# Side-chain edits in a minibinder against an archaeal pyridoxamine 5'-phosphate oxidase domain protein

The target is a pyridoxamine 5'-phosphate oxidase N-terminal domain-containing protein from a Candidatus Bathyarchaeota archaeon. Its site combines nonpolar strand residues with neighboring helices and loops, including a lysine-rich stretch. All structures and binding outcomes described here are computational predictions, and none comes from an experiment.

Target sequence: MSSNKMTPEDKESLFKKAYTTMFCSHNKDGTIHAAPIWFNYKDGVFYFVSIKKSKRVANLKRNNIVSLAFLEQGTKTGEKGDTPSKCALVYGKAEMGFEPEEGYVAFSKWVFNKYYSDMDQTFDFDHSNFVTVKVVPDKIVHFYP

Starting binder, 71 residues: MEKKTAELIQFLSDKGFDKETIELLVNAYKDVEDFIVDDLTPKDIIMEVAFYAAQLFGGPKEFLKIYKKLQ

This is the structural model for those sequences.
Amino acid sequence: MSSNKMTPEDKESLFKKAYTTMFCSHNKDGTIHAAPIWFNYKDGVFYFVSIKKSKRVANLKRNNIVSLAFLEQGTKTGEKGDTPSKCALVYGKAEMGFEPEEGYVAFSKWVFNKYYSDMDQTFDFDHSNFVTVKVVPDKIVHFYP
Amino acid sequence: MEKKTAELIQFLSDKGFDKETIELLVNAYKDVEDFIVDDLTPKDIIMEVAFYAAQLFGGPKEFLKIYKKLQ
Repeated sequence: MSSNKMTPEDKESLFKKAYTTMFCSHNKDGTIHAAPIWFNYKDGVFYFVSIKKSKRVANLKRNNIVSLAFLEQGTKTGEKGDTPSKCALVYGKAEMGFEPEEGYVAFSKWVFNKYYSDMDQTFDFDHSNFVTVKVVPDKIVHFYP
Repeated sequence: MEKKTAELIQFLSDKGFDKETIELLVNAYKDVEDFIVDDLTPKDIIMEVAFYAAQLFGGPKEFLKIYKKLQ
């Protein structure tokens, strides 16, 4: 069994192509809240728009230590068309409520539209409903599972 | 549990959602109710449920359709 370090290209591809990440936070009782969320990725930082009154946000207010889990499912076509599955585990800290340089609306469209082009609907960032979140990694583990 | 479900159905019906959408959102709520803050209004519950459901199905476009109708 070969020791498969993920190539730099696959490392970047995983974060550019994934639709969602499994965002892991700490519940009050010590259990783990793990739920998918749309994200975008730029310059080593992961970005999100979260529902303000969500359990995730409540958890982050108490403890901003988080993990992000990524899986890109490979294919088994049989012949020579197989592609490997790719995984990453990100450990870091979340920051909530930052003001994006491009403004809240443009930022939100960038996060939401990563894989869903042609969103013609007007979106207005309502601070009573949404909050910005970013995760700066402390450590990233990449592997082929 | 069944009381909350009936409350959500009534809220969604009052907002004019069709029967198929109501069923989808209520079923999604049943799947994820432990992941939601306990003390939310029906509007806030459905907003989070729609957000979760859209992560797996329909994408942000479908979430925003539901979100705007809730406003």

The starting binder sets helices 3 and 4 against the target's Trp38, Ile51, Phe112 and Phe130, while helix 2 and the following loop approach target Lys55. Every edit is in the binder, and each variant is compared with the parent sequence, the best design up to that point.

## Q55R

Gln55, in helix 3, lies against target Pro36, Ile37 and Trp38 and hydrogen-bonds to the Trp38 backbone. Arginine is predicted to weaken binding greatly. No reliable pose emerges, possibly because a long, charged side chain suits this nonpolar strand poorly.

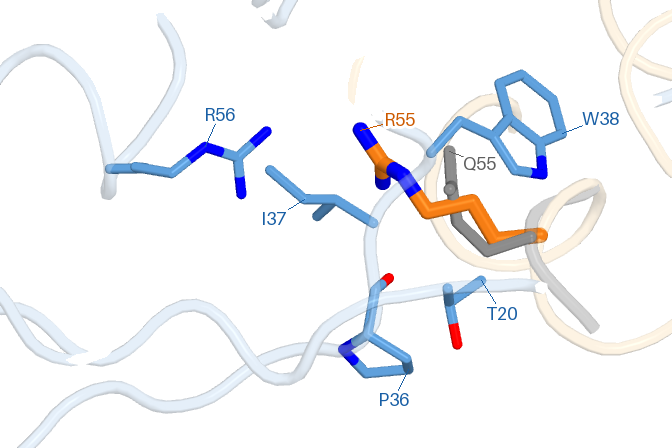
Q55R near target Pro36, Ile37 and Trp38, with the old side chain gray, the new one orange and target residues blue. Each close-up shows one of several predicted models, with close polar atoms joined by dashes; the text goes by what most predictions agree on, which may be fewer bonds.

## D34S and A54F

Asp34, in helix 2, hydrogen-bonds through its backbone to target Lys55, and Ala54, in helix 3, rests on target Trp38. The pair leaves predicted binding about the same and is not kept. Ser34 retains the bond, which needs no particular side chain, while Phe54 only grazes Trp38.

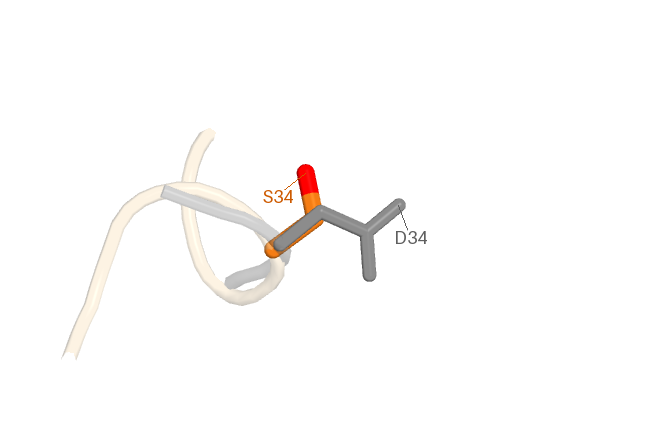
The D34S edit, with no target residue close enough to draw.

## Q55I and P60R

Gln55 contacts the target's Pro36–Trp38 strand, and Pro60, in helix 4, sits among target Trp38, Phe112 and Tyr116. Together the edits give a large predicted loss. Ile55 touches Pro36 and Trp38 without the hydrogen bond, and Arg60 keeps proline's neighbors and bonds to the Phe112 backbone. This variant cannot separate their effects.

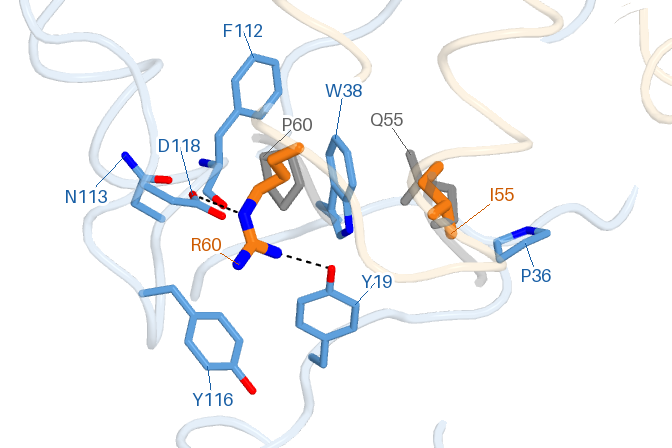
Q55I and P60R near target Pro36, Trp38, Phe112 and Tyr116.

## P60R

Here only Pro60 is replaced, within the same aromatic cluster. Affinity is expected to fall sharply. Arg60 again bonds to the backbone of target Phe112, but binder Phe51 loses target Ile37 and binder Phe63 loses target Ile51. The cluster probably favors a compact, nonpolar ring, and this edit could account for the preceding loss.

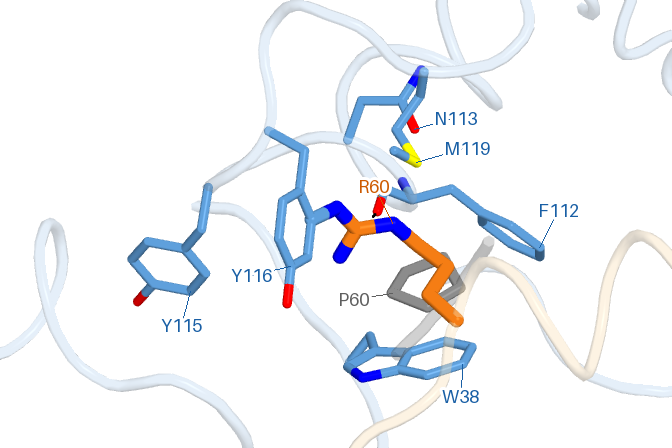
P60R beside target Trp38, Phe112 and Tyr116.

## I36R and P60N

Ile36, in the loop after helix 2, brushes target Lys55, while Pro60 contacts the aromatic cluster. This combination is predicted to weaken binding severely. The model finds no dependable pose. Either a positive charge near Lys55 or a polar group among the aromatics could be responsible.

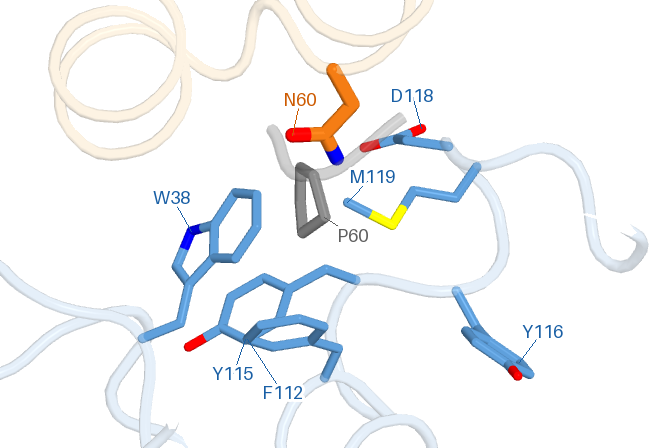
P60N beside target Trp38, Phe112 and Tyr116.

## F35W and I36A

Phe35, in helix 2, makes marginal contact with target His33, Ala34 and Lys55, and Ile36 with Lys55 alone. The result is a large predicted loss. Both new residues only skim Lys55, and binder Asp34 loses its backbone bond to it. The segment may have shifted, though neither edit can be singled out.

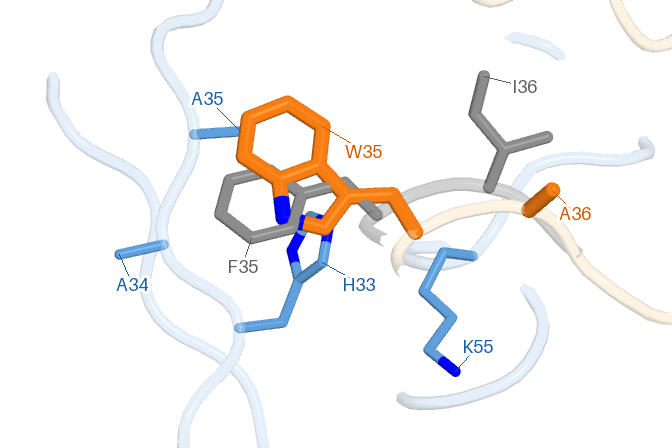
F35W and I36A near target His33, Ala34, Ala35 and Lys55.

## F35L

This edit changes only Phe35, with its faint contacts to target His33, Ala34 and Lys55. Leucine is predicted to strengthen binding, and the variant becomes the parent sequence. Leu35 lies against His33 and forms a backbone hydrogen bond to it. The smaller side chain probably lets the main chain settle closer.

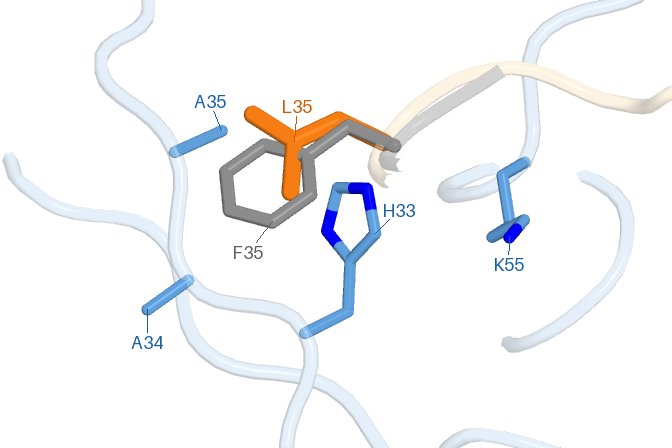
F35L beside target His33, Ala34, Ala35 and Lys55.

## D18S

Asp18 occupies a loop with no lasting target contact. Serine leaves expected affinity essentially unchanged and is not adopted. It also stays clear of the target, which likely explains the tolerance.

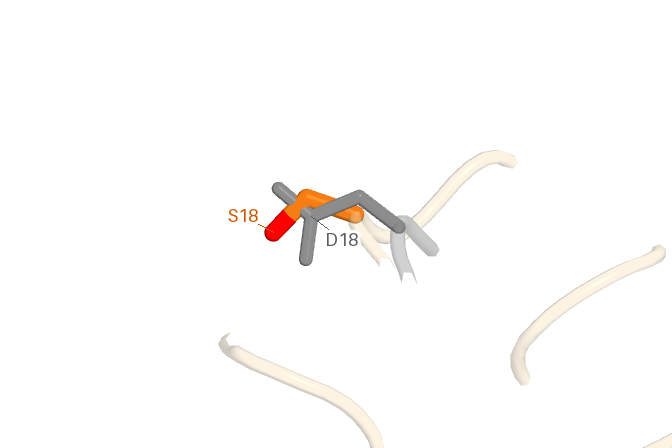
The D18S edit, with no target residue within drawing range.

## E48L

Glu48, in helix 3, rests against target Ser54. Leucine is expected to reduce affinity substantially. It keeps Ser54 and reaches target Ile51, but binder Leu35 loses its bond to target His33. The negative charge may matter between target Lys53 and Lys55, although Glu48 shows no salt bridge.

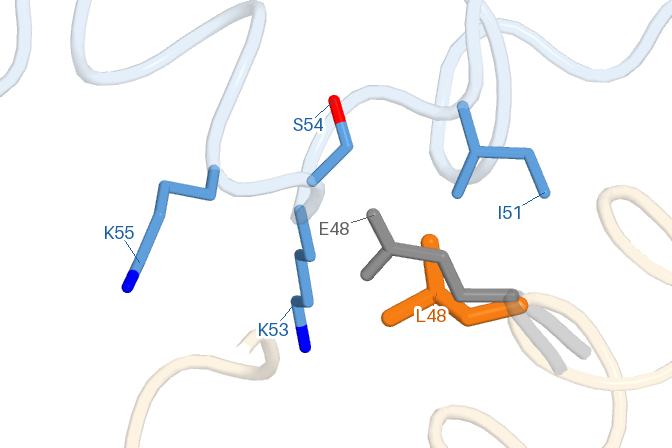
E48L among target Ile51, Lys53, Ser54 and Lys55.

## K61Q

Lys61, in helix 4, has only glancing contact with target Met119. Glutamine makes little difference to predicted binding, so the parent sequence stands. Gln61 fits more closely against Met119, but this contact appears to be peripheral.

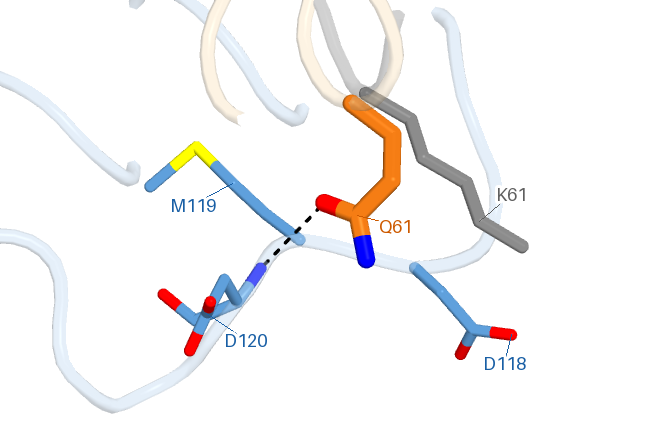
K61Q near target Asp118, Met119 and Asp120.

## E48A

Glu48, the neighbor of target Ser54, is now shortened to alanine. A large predicted loss follows. Ala48 has no persistent target contact. Since leucine also fares poorly despite keeping contact, the position seems to need glutamate's polarity or charge as well as its reach.

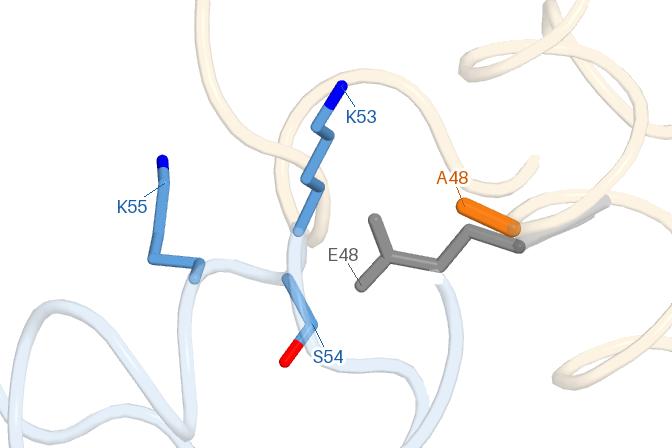
E48A near target Lys53, Ser54 and Lys55.

## F51I and F63M

Phe51, in helix 3, contacts target Ile37, Trp38 and Ile51, and Phe63, in helix 4, contacts target Trp38, Ile51 and Phe130. Replacing both is predicted to weaken binding drastically. The complex has no well-defined pose. The rings likely fill the center of the interface, but their separate contributions are unresolved here.

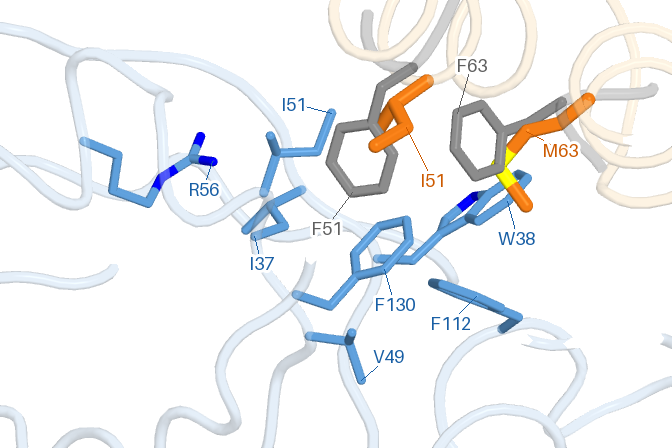
F51I and F63M near target Ile37, Trp38, Ile51 and Phe130.

## E48T and Q55Y

Glu48 touches target Ser54. In the current parent sequence, Gln55 contacts target Thr20 and Pro36–Trp38, bonding to the Ile37 and Trp38 backbone. The pair brings a large predicted loss. The binder cannot be placed with confidence. Losing glutamate may be enough to explain this, leaving tyrosine's own effect unknown.

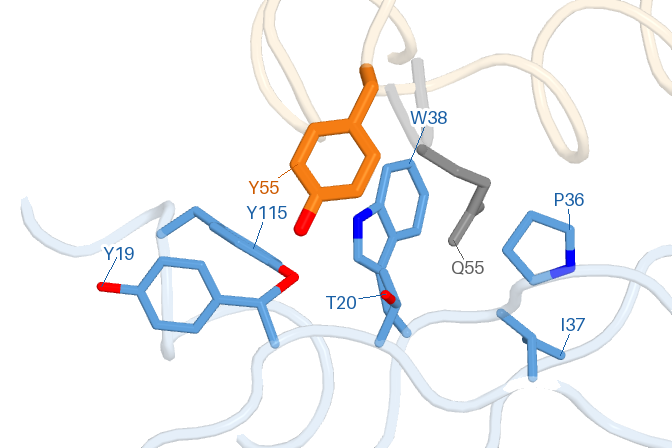
Q55Y laid onto the parent's pose, near target Thr20, Pro36, Ile37 and Trp38.

## I36A

Ile36, which only brushes target Lys55, is now changed alone. Alanine is expected to reduce affinity markedly. Ala36 makes no stable target contact, binder Leu35 loses its bond to target His33, and binder Val37 leaves target Lys55. Isoleucine may therefore brace the loop so that its neighbors can bind.

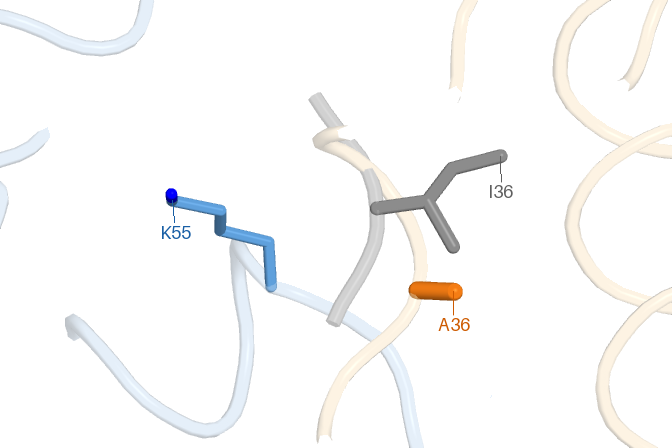
I36A near target Lys55.

## F63L

Phe63 sits against target Trp38, Ile51 and Phe130. With leucine, predicted binding is much weaker. Leu63 scarcely reaches Trp38, and the binder also loses the contact of Pro60 with target Phe112 and the bond of Tyr67 to target Asn129. A hydrophobic side chain is apparently insufficient without the ring's size and shape.

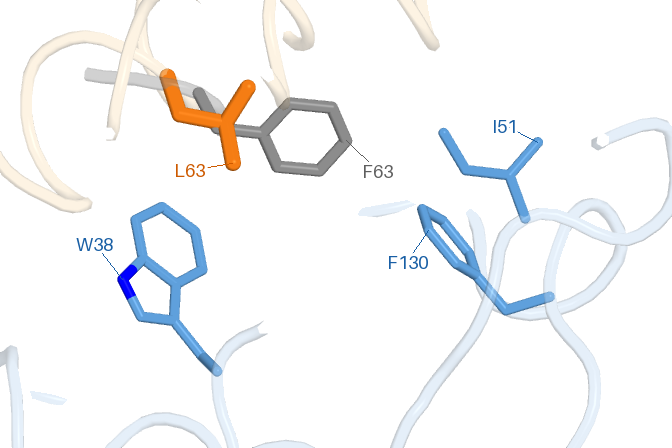
F63L near target Trp38, Ile51 and Phe130.

## A54L

Ala54 rests on target Trp38. Leucine produces a large predicted loss. Leu54 still lies against Trp38, so the contacts do not explain the result. Size alone is an unlikely cause, since phenylalanine is tolerated here alongside D34S.

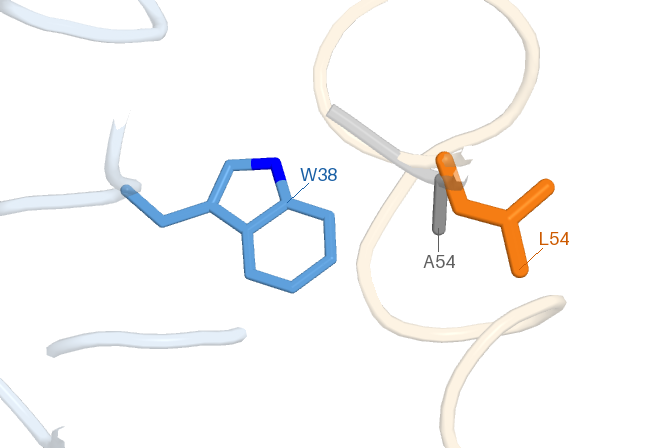
A54L beside target Trp38.

## E48F and A54Q

Glu48 and Ala54, both in helix 3, contact target Ser54 and Trp38, respectively. Changing them together is expected to reduce affinity steeply. No trustworthy pose results. Both positions are sensitive to single edits, so either could contribute.

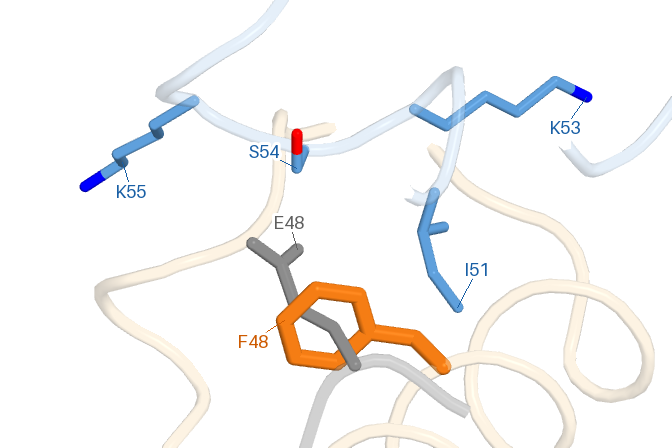
E48F near target Ile51, Lys53, Ser54 and Lys55.

## V37N and Q55I

Val37, in the loop before helix 3, leans on target Lys55. Gln55 contacts target Thr20 and Pro36–Trp38, with hydrogen bonds to that strand's backbone. The pair gives a predicted gain and is carried forward.

Asn37 keeps the Lys55 contact and hydrogen-bonds to the backbone of target Lys53 and Ser54, which valine's side chain cannot do. Ile55 gives up glutamine's bonds but fits against Thr20, Pro36 and Trp38, and binder Glu48 now touches target Ile51. Each residue plausibly suits its surroundings, but neither is tested alone, so the credit belongs to the pair.

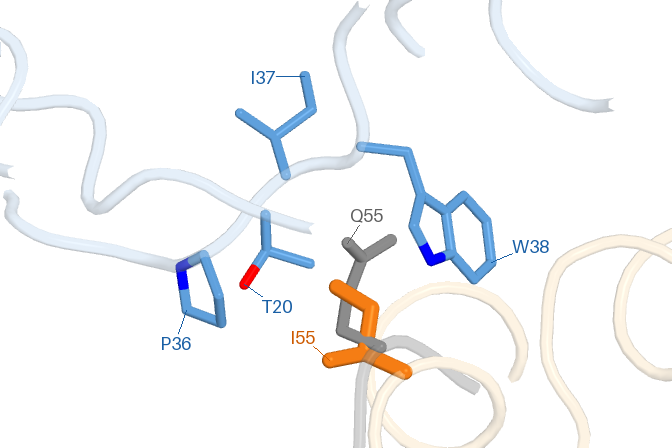
Q55I beside target Thr20, Pro36, Ile37 and Trp38.

## The final design

The best design carries F35L, V37N and Q55I. It is predicted to bind far more strongly than the starting binder, with a confidently modelled interface.

Final sequence: MEKKTAELIQFLSDKGFDKETIELLVNAYKDVEDLINDDLTPKDIIMEVAFYAAILFGGPKEFLKIYKKLQ

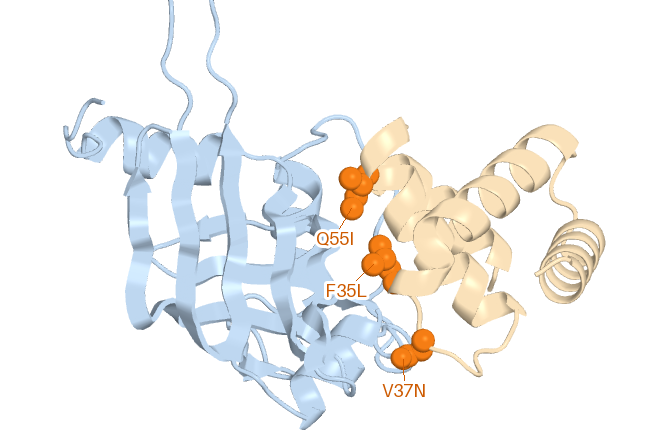
The final complex, with the target pale blue, the binder pale orange and side chains that differ from the start shown as orange spheres.

## What the target favors

The predictions favor a nonpolar center around target Trp38, Ile51 and Phe112, formed by binder Phe51, Ala54, Pro60 and Phe63. Single edits support the aromatic ring at 63 and the compact proline at 60, while the case for Phe51 rests on its contacts and a paired edit. Binder Met47 and Leu64 extend this surface, and untested polar contacts border it: Asp44 with target Lys53, and Tyr67 and Gln71 with target Asn129.

Along the target's His33 and Lys53–Lys55 edge, the predictions favor backbone hydrogen bonding, with binder Leu35, a supporting Ile36 and an acidic Glu48. Asn37 is favored in combination with a nonpolar Ile55 on the target's Pro36–Trp38 strand. The edits tried at binder positions 18 and 61 matter little.

The changes to avoid, on these predictions, are arginine at binder position 55 or 60, leucine at 54 or 63, alanine at 36, and nonpolar replacements for Glu48. An added contact is no guarantee of a predicted gain, particularly when established contacts nearby are lost.